# Mutating a nanobody against bacterial thioredoxin

Target, bacterial thioredoxin: MMLKHVSVEDFEDEVLKSDVKVLVDFYADWCGPCKMMAPVLEEIAENNNGFKIVKLNVDENMSIAEKYNIMSIPALFVFDKGEVVNKSIGLISKNEVLDLLK

Starting nanobody, numbered sequentially rather than by an antibody scheme: QVQLQESGGGLVQAGGSLRLSCTTSGRLPSNYALSWFRQAPGEEREFVGAILVADDSTYYADSVKGRFTISRDNAKNTFYLQMNSLKTEDTAVYYCAAENVTASLDNKNDAYWGQGTQVTVSS

Here is the predicted structure of the unmutated complex.
Amino acid sequence: MMLKHVSVEDFEDEVLKSDVKVLVDFYADWCGPCKMMAPVLEEIAENNNGFKIVKLNVDENMSIAEKYNIMSIPALFVFDKGEVVNKSIGLISKNEVLDLLK
Amino acid sequence: QVQLQESGGGLVQAGGSLRLSCTTSGRLPSNYALSWFRQAPGEEREFVGAILVADDSTYYADSVKGRFTISRDNAKNTFYLQMNSLKTEDTAVYYCAAENVTASLDNKNDAYWGQGTQVTVSS
């Protein structure tokens, strides 16, 4: 299952106004550990309900990356009701991702 | 500076198995991942799988899940790619790499690469 990509144009509707928690994966195409993170997030999305997982390319959406002070990637930010409620920097395990969403 | 060397590549028939090895020149810090990539002619380099130094968590691309397994032997500074149920589309040069689990936006290319080993899967 491919994860949805969000951009400056739909970030508000898809992330900030979402009825469920949203995990945003901040990534770039050149980022090796980001490529490792992607299949883990796809598996979690396929096997779980009650939250959304989306991807945001920092090179294509720099204004959002700057707003959330993204300095290192992969960065996983959990939004709930428009607010960041949890976050992690760097490649982490499946269980650690699930813990962020609790 | 970390040096990596792949071995174990070769010719194998579809449905068969092959194990690749990657030996590192020394012990890697806990903030690194040890990974496998592959590249077929005319294609971009593709992530295959990885193992975290810190806790041995493994990661696999969807195209290899259930068929490939990564493991390591810390005493030998070696990690492995066990490839089962091989398909002709698995034909590629396979590279091992050591990568920081965090990539800074100011410093984009922070990985060490091996030289590559050819895997050819015949029908």
């Amino acid at each position: 299952m491919m994860l949805k990509h969000v951009s400056v144009e739909d970030f508000e509707d898809e992330v900030l106004k979402s009825d469920v928690k949203v995990l945003v994966d901040f990534y770039a195409d050149w980022c090796g550990p980001c490529k490792m993170m992607a299949p883990v997030l796809e598996e979690i999305a396929e096997n779980n309900n009650g939250f959304k997982i989306v991807k945001l390319n920092v090179d294509e959406n720099m204004s959002i990356a700057e707003k959330y002070n993204i300095m290192s990637i992969p960065a996983l930010f959990v939004f709930d009701k428009g607010e960041v409620v949890n976050k992690s920097i760097g490649l982490i395990s499946k269980n650690e991702v699930l813990d962020l969403l609790k | 500076q970390v040096q990596l060397q792949e071995s174990g590549g070769g010719l194998v028939q579809a449905g068969g198995s092959l194990r690749l090895s990657c030996t590192t020149s020394g012990r890697l810090p806990s903030n690194y991942a040890l990974s496998w990539f592959r590249q077929a002619p005319g294609e971009e380099r593709e992530f295959v799988g990885a193992i975290l130094v810190a806790d041995d968590s493994t990661y696999y691309a969807d195209s290899v899940k259930g068929r490939f397994t990564i493991s390591r032997d810390n005493a030998k500074n070696t990690f492995y790619l066990q490839m089962n149920s091989l398909k002709t589309e698995d034909t590629a040069v396979y590279y091992c790499a050591a990568e920081n689990v965090t990539a800074s936006l100011d410093n984009k290319n922070d990985a060490y690469w091996g030289q590559g080993t050819q895997v050819t899967v015949s029908s």

All structures and binding outcomes here are computed predictions, not measurements.

## Step 1: N109G

Binder N109, in CDR3, has no lasting contact with the target. Would N109G be a gain or a loss for binding?

Prediction: A large gain, and this design becomes the incumbent, the best so far and the base for further mutations. G109 grazes target W30, and binder E99 gains a hydrogen bond to the target G32 backbone, though binder Y59 loses contacts. Glycine's flexibility may let the loop settle better.

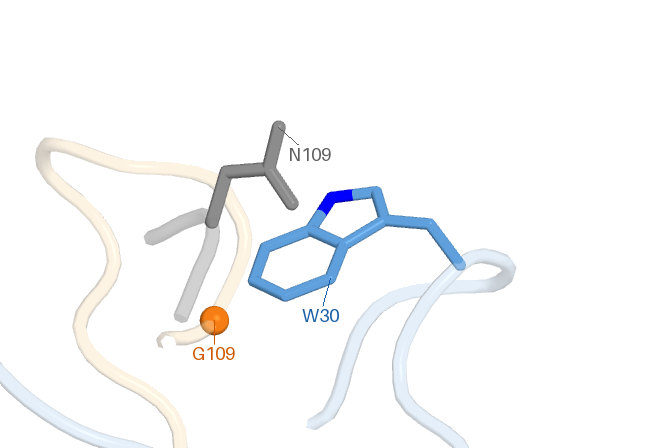
N109G beside target W30, with the old side chain gray, the new residue orange and target residues blue. Throughout, dashed lines are the polar contacts of just the one model drawn; the description keeps to bonds found in a majority of the models.

## Step 2: A33K + S104G

Binder A33 rests on target M36, while binder S104 skims target W30, M71 and S72. Would A33K + S104G make a stronger or weaker binder?

Prediction: Much weaker, so the incumbent stays. The model finds no reliable bound arrangement, leaving no contacts to explain why.

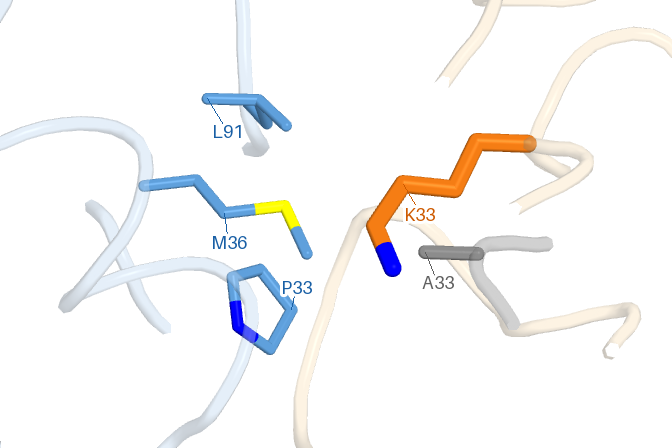
A33K with target P33, M36 and L91.

## Step 3: V101W + A103V

Binder V101 and A103 form backbone hydrogen bonds with target L91 and I73, respectively, and A103 also touches target W30. If the incumbent acquires V101W + A103V, which way does binding move?

Prediction: Sharply downward. The backbone bonds survive, and V103 adds target C31 and P33. The added bulk may fit poorly, but the contacts do not show it.

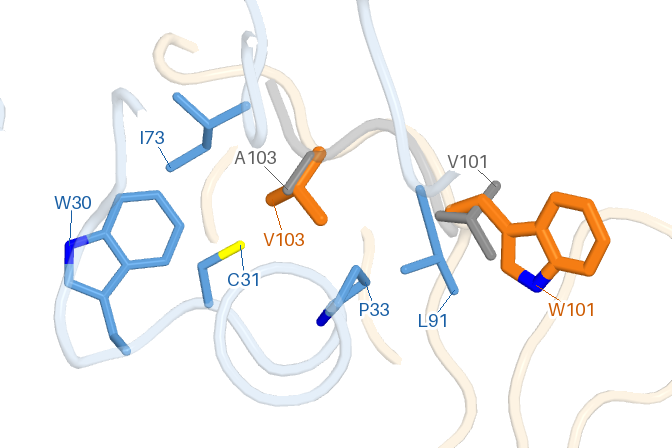
V101W + A103V with target W30, C31, P33, I73 and L91.

## Step 4: E99Y + S104L + K108A

Binder E99 hydrogen-bonds to target G32, binder S104 makes only glancing contacts, and binder K108 leans on target W30. Could E99Y + S104L + K108A weaken the interaction?

Prediction: Yes, greatly. Y99 touches target G32, P33 and M36 without the hydrogen bond, L104 gains nothing, and A108 lets go of W30. Either lost interaction could contribute.

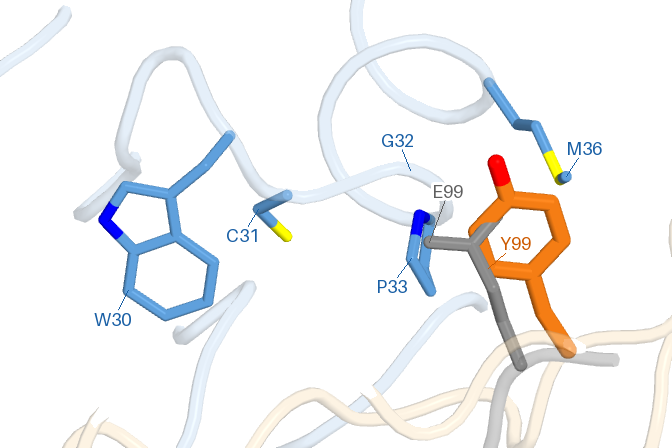
E99Y with target G32, P33 and M36.

## Step 5: A33F + A103N

Binder A33 touches target M36, and binder A103 touches target W30 and I73. What does A33F + A103N do to binding?

Prediction: It impairs binding. F33 adds target P33 and L91, and N103 bonds to the target G32 backbone, while binder E99 loses both G32 and P33. The new side chains may displace it.

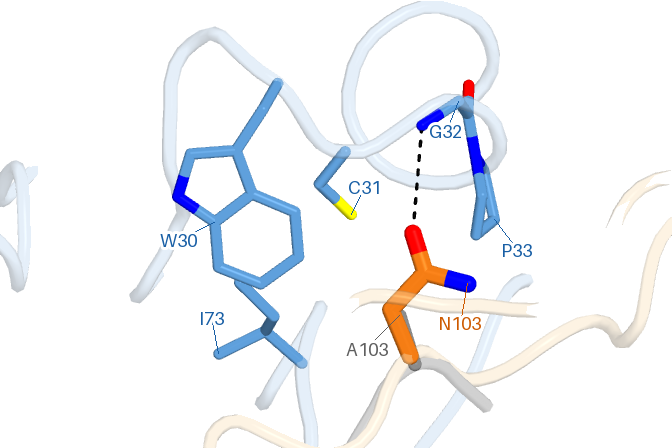
A103N with target W30, G32, P33 and I73.

## Step 6: S104Y + K108M

Binder S104 brushes target W30, M71 and S72, and binder K108 lies against that same tryptophan. Would ordering S104Y + K108M give you a better binder?

Prediction: No, a far worse one. The nanobody cannot be placed on the target with confidence, so the cause remains open.

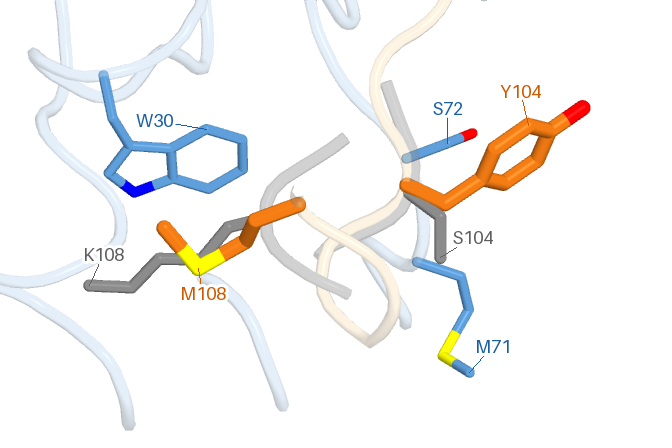
S104Y + K108M with target W30, M71 and S72.

## Step 7: Y59P + A103Y + K108W

Binder Y59 touches target M36, while binder A103 and K108 both meet target W30. Would Y59P + A103Y + K108W be a gain or a loss?

Prediction: A large loss. P59 touches target V40 instead, Y103 reaches target C31 and P33, and W108 keeps W30. Proline may distort the binder's backbone, though its effect is not isolated.

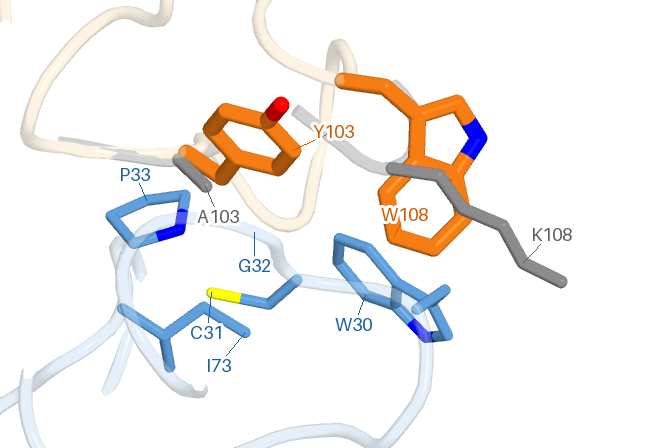
A103Y + K108W with target W30, C31, P33 and I73.

## Step 8: G109D

Binder G109 only grazes target W30. With G109D, would you call the binder stronger or weaker?

Prediction: Much weaker. D109 finds no stable partner, and binder E99 loses target G32 and P33. Both aspartate and asparagine trail glycine, suggesting that the loop benefits from having no side chain here.

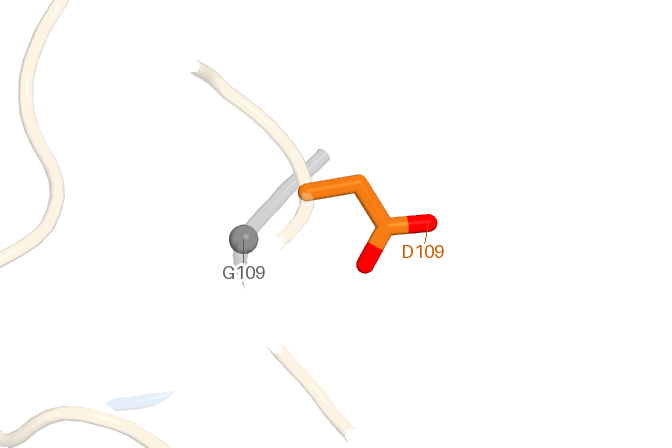
G109D, with no target residue near enough to draw.

## Step 9: L105F

Binder L105 nestles among target W30, V58, I70, M71 and I73, pairing its backbone with that of M71. If the incumbent acquires L105F, where does binding go?

Prediction: Steeply downward. F105 loses I73 and the backbone bond. The rigid ring probably fits this hydrophobic pocket less well than leucine.

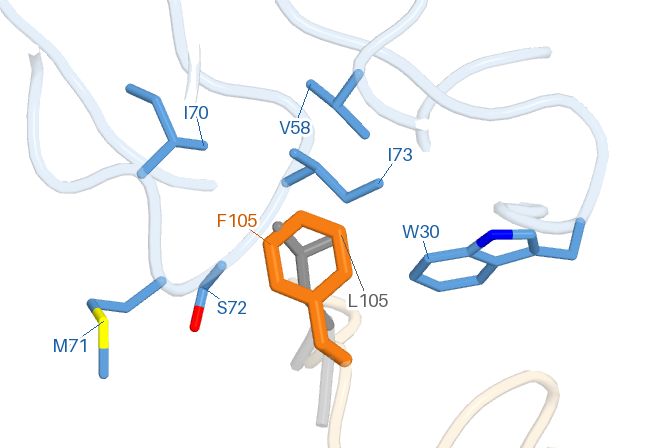
L105F with target W30, V58, I70, M71 and I73.

## Step 10: L105D

Binder L105 occupies that same nonpolar pocket beside target W30. Could L105D weaken the interaction?

Prediction: Yes, severely. D105 retains only a faint touch on W30, probably because burying a charge among nonpolar groups is costly.

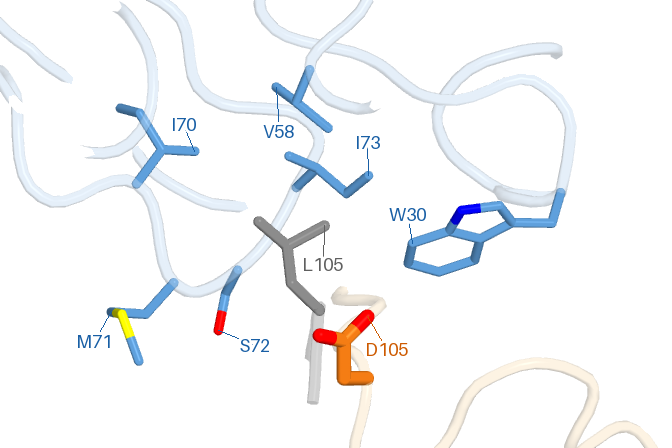
L105D with target W30, V58, I70, M71 and I73.

## Step 11: E99S + V101T

Binder E99 engages target G32 and P33, and binder V101 lies on target L91. How does E99S + V101T affect binding?

Prediction: It impairs binding greatly. S99 merely brushes target M36, while T101 keeps valine's contacts. Serine may be too short, or threonine too polar beside leucine.

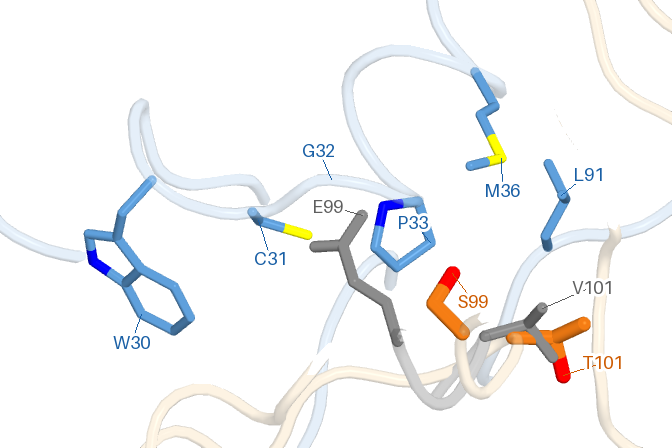
E99S + V101T with target G32, P33, M36 and L91.

## Step 12: S104H

Binder S104 lightly contacts target W30, M71 and S72. Would ordering S104H improve on the incumbent?

Prediction: No, it gives a much worse binder. H104 hydrogen-bonds to S72, but binder A33, F47 and E99 lose contacts. Accommodating the ring may shift the wider interface.

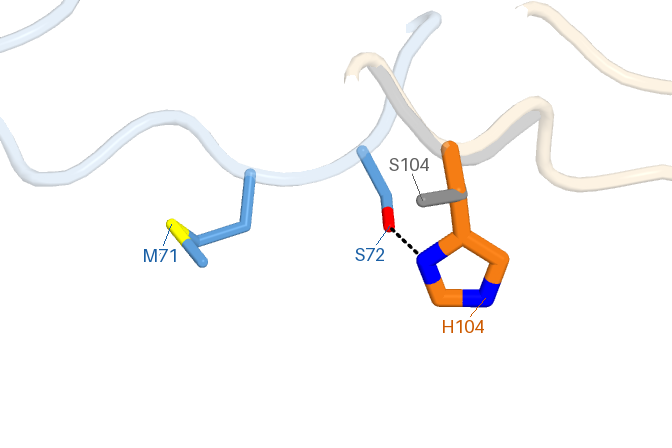
S104H with target M71 and S72.

## Step 13: S57T + A103M

Binder S57, in CDR2, has no consistent target partner, while binder A103 touches target W30 and I73. Would S57T + A103M be a gain or a loss?

Prediction: A gain, and both mutations enter the incumbent. T57 remains unengaged, while M103 covers target W30, C31 and P33 and keeps the I73 backbone bond. Flexible methionine may suit this surface, but neither mutation is tested alone.

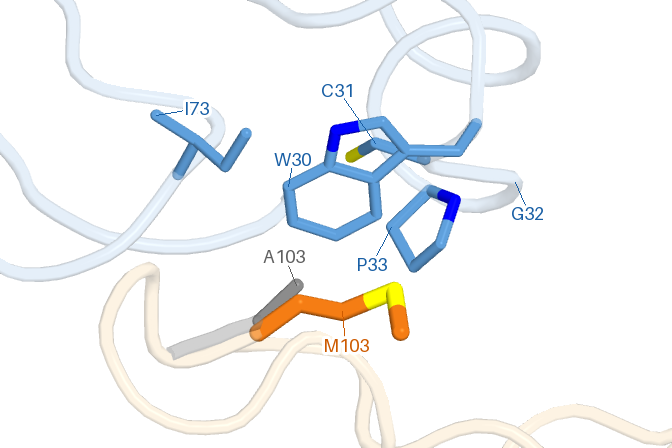
A103M with target W30, C31, P33 and I73.

## Step 14: L52R + M103A + D110S

Binder L52 touches target L91, binder M103 covers target W30, C31 and P33, and binder D110 has no regular contact. Would L52R + M103A + D110S make the binder stronger or weaker?

Prediction: Stronger, and this becomes the incumbent. R52 bonds to the L91 backbone and forms a salt bridge with target E96. A103 gives up C31 and P33, S110 stays unengaged, and binder T57 reaches target S93. Charge pairing plausibly helps, though the three effects cannot be separated.

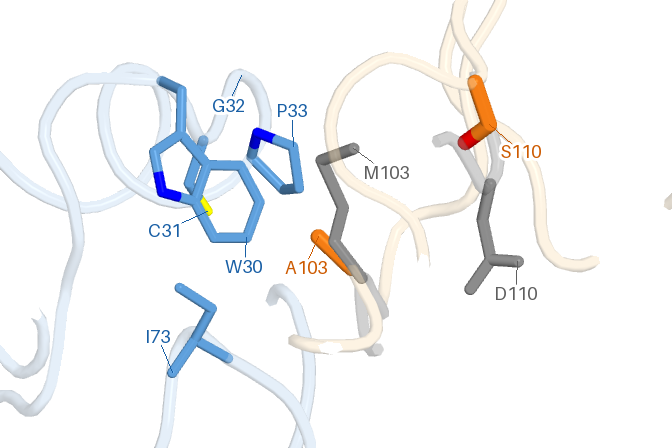
M103A + D110S with target W30, C31, P33 and I73.

## Step 15: R52Y + A103D + S104K

Binder R52 holds target L91 and E96, while binder A103 rests on target W30 and binder S104 skims it. If the incumbent acquires R52Y + A103D + S104K, which way does binding move?

Prediction: Far downward. Y52 loses both partners, D103 extends to target C31 and P33, and K104 gains nothing. The missing salt bridge and a charge against nonpolar surface are both possible causes.

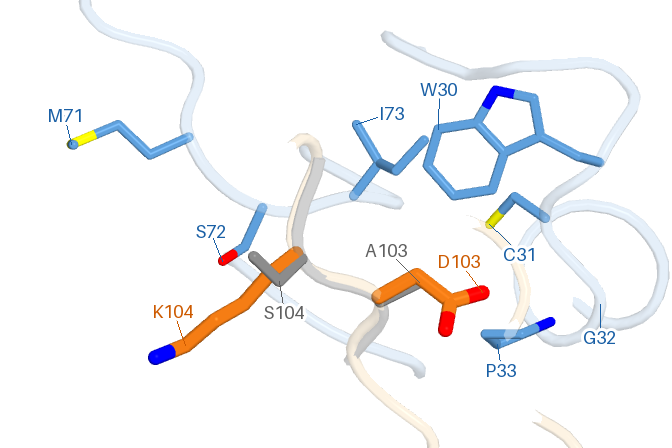
A103D + S104K with target W30, P33, M71 and S72.

## Step 16: K108R

Binder K108 lies along target W30. Could K108R weaken the interaction?

Prediction: Unlikely; it should stay similar, and the incumbent keeps lysine. R108 also rests on W30, presumably because both long, positive side chains suit an aromatic ring.

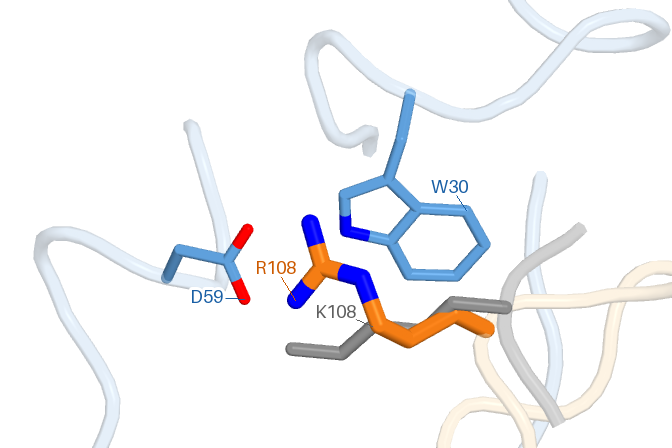
K108R with target W30 and D59.

## Step 17: T102G

Binder T102 has only faint contact with target P33, S72, I73, I89 and G90. What does T102G do to binding?

Prediction: It leaves binding about the same and is not kept. G102 still skims S72, I73 and G90, so threonine's side chain seems to add little.

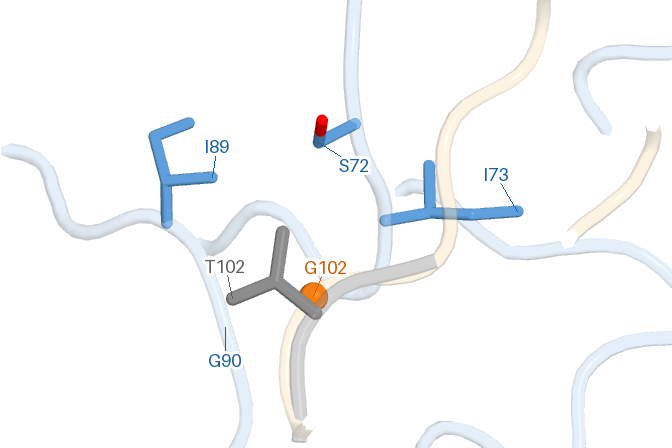
T102G with target S72, I73, I89 and G90.

## Step 18: R52L + G109N

Binder R52 bonds to target L91 and E96, while binder G109 now has no persistent target contact. Would ordering R52L + G109N give you a better binder?

Prediction: No, a far worse one. L52 only grazes L91, N109 stays unengaged, and binder T57 loses target S93. Losing arginine's bonds and glycine's flexibility may both matter.

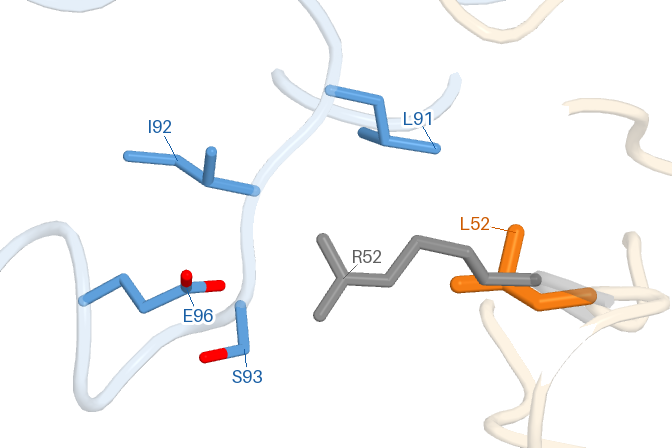
R52L with target L91, I92, S93 and E96.

## L52R + S57T + N109G + D110S

The best design overall comes from step 14. It has a confidently modelled interface and is predicted to bind far better than the start.

Its sequence: QVQLQESGGGLVQAGGSLRLSCTTSGRLPSNYALSWFRQAPGEEREFVGAIRVADDTTYYADSVKGRFTISRDNAKNTFYLQMNSLKTEDTAVYYCAAENVTASLDNKGSAYWGQGTQVTVSS

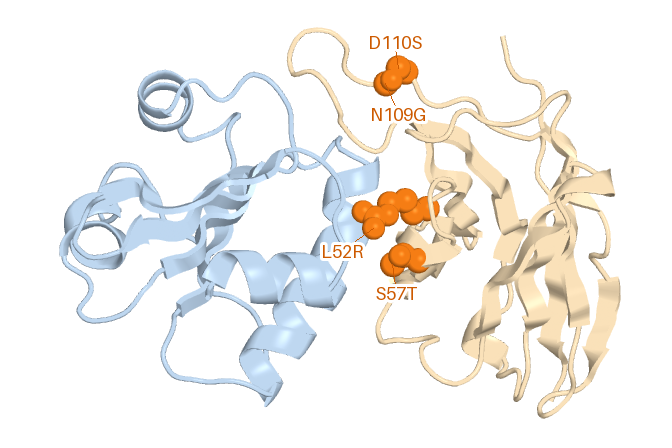
The whole final complex, target pale blue and binder pale orange, with side chains that differ from the start as orange spheres.

## What this thioredoxin wants from a binder

The predictions favor a CDR3 whose V101, A103 and L105 pair their backbones with target L91, I73 and M71. Leucine at binder position 105 suits the hydrophobic pocket far better than phenylalanine or aspartate. Glycine is preferred at 109, apparently for loop shape. Lysine or arginine serves at 108 against target W30, binder position 103 accepts alanine or methionine, and 102 can do without a side chain.

Elsewhere, the favored design places binder R52 against the acidic target E96 and surrounds target M36 with binder A33, F47, A50, Y59 and E99. Every design that replaces binder A33, Y59, E99 or V101 fares worse, though always with other mutations present.

The predictions also argue against replacing binder S104 or enlarging side chains merely to add contacts, since a new local interaction can come with losses across the interface.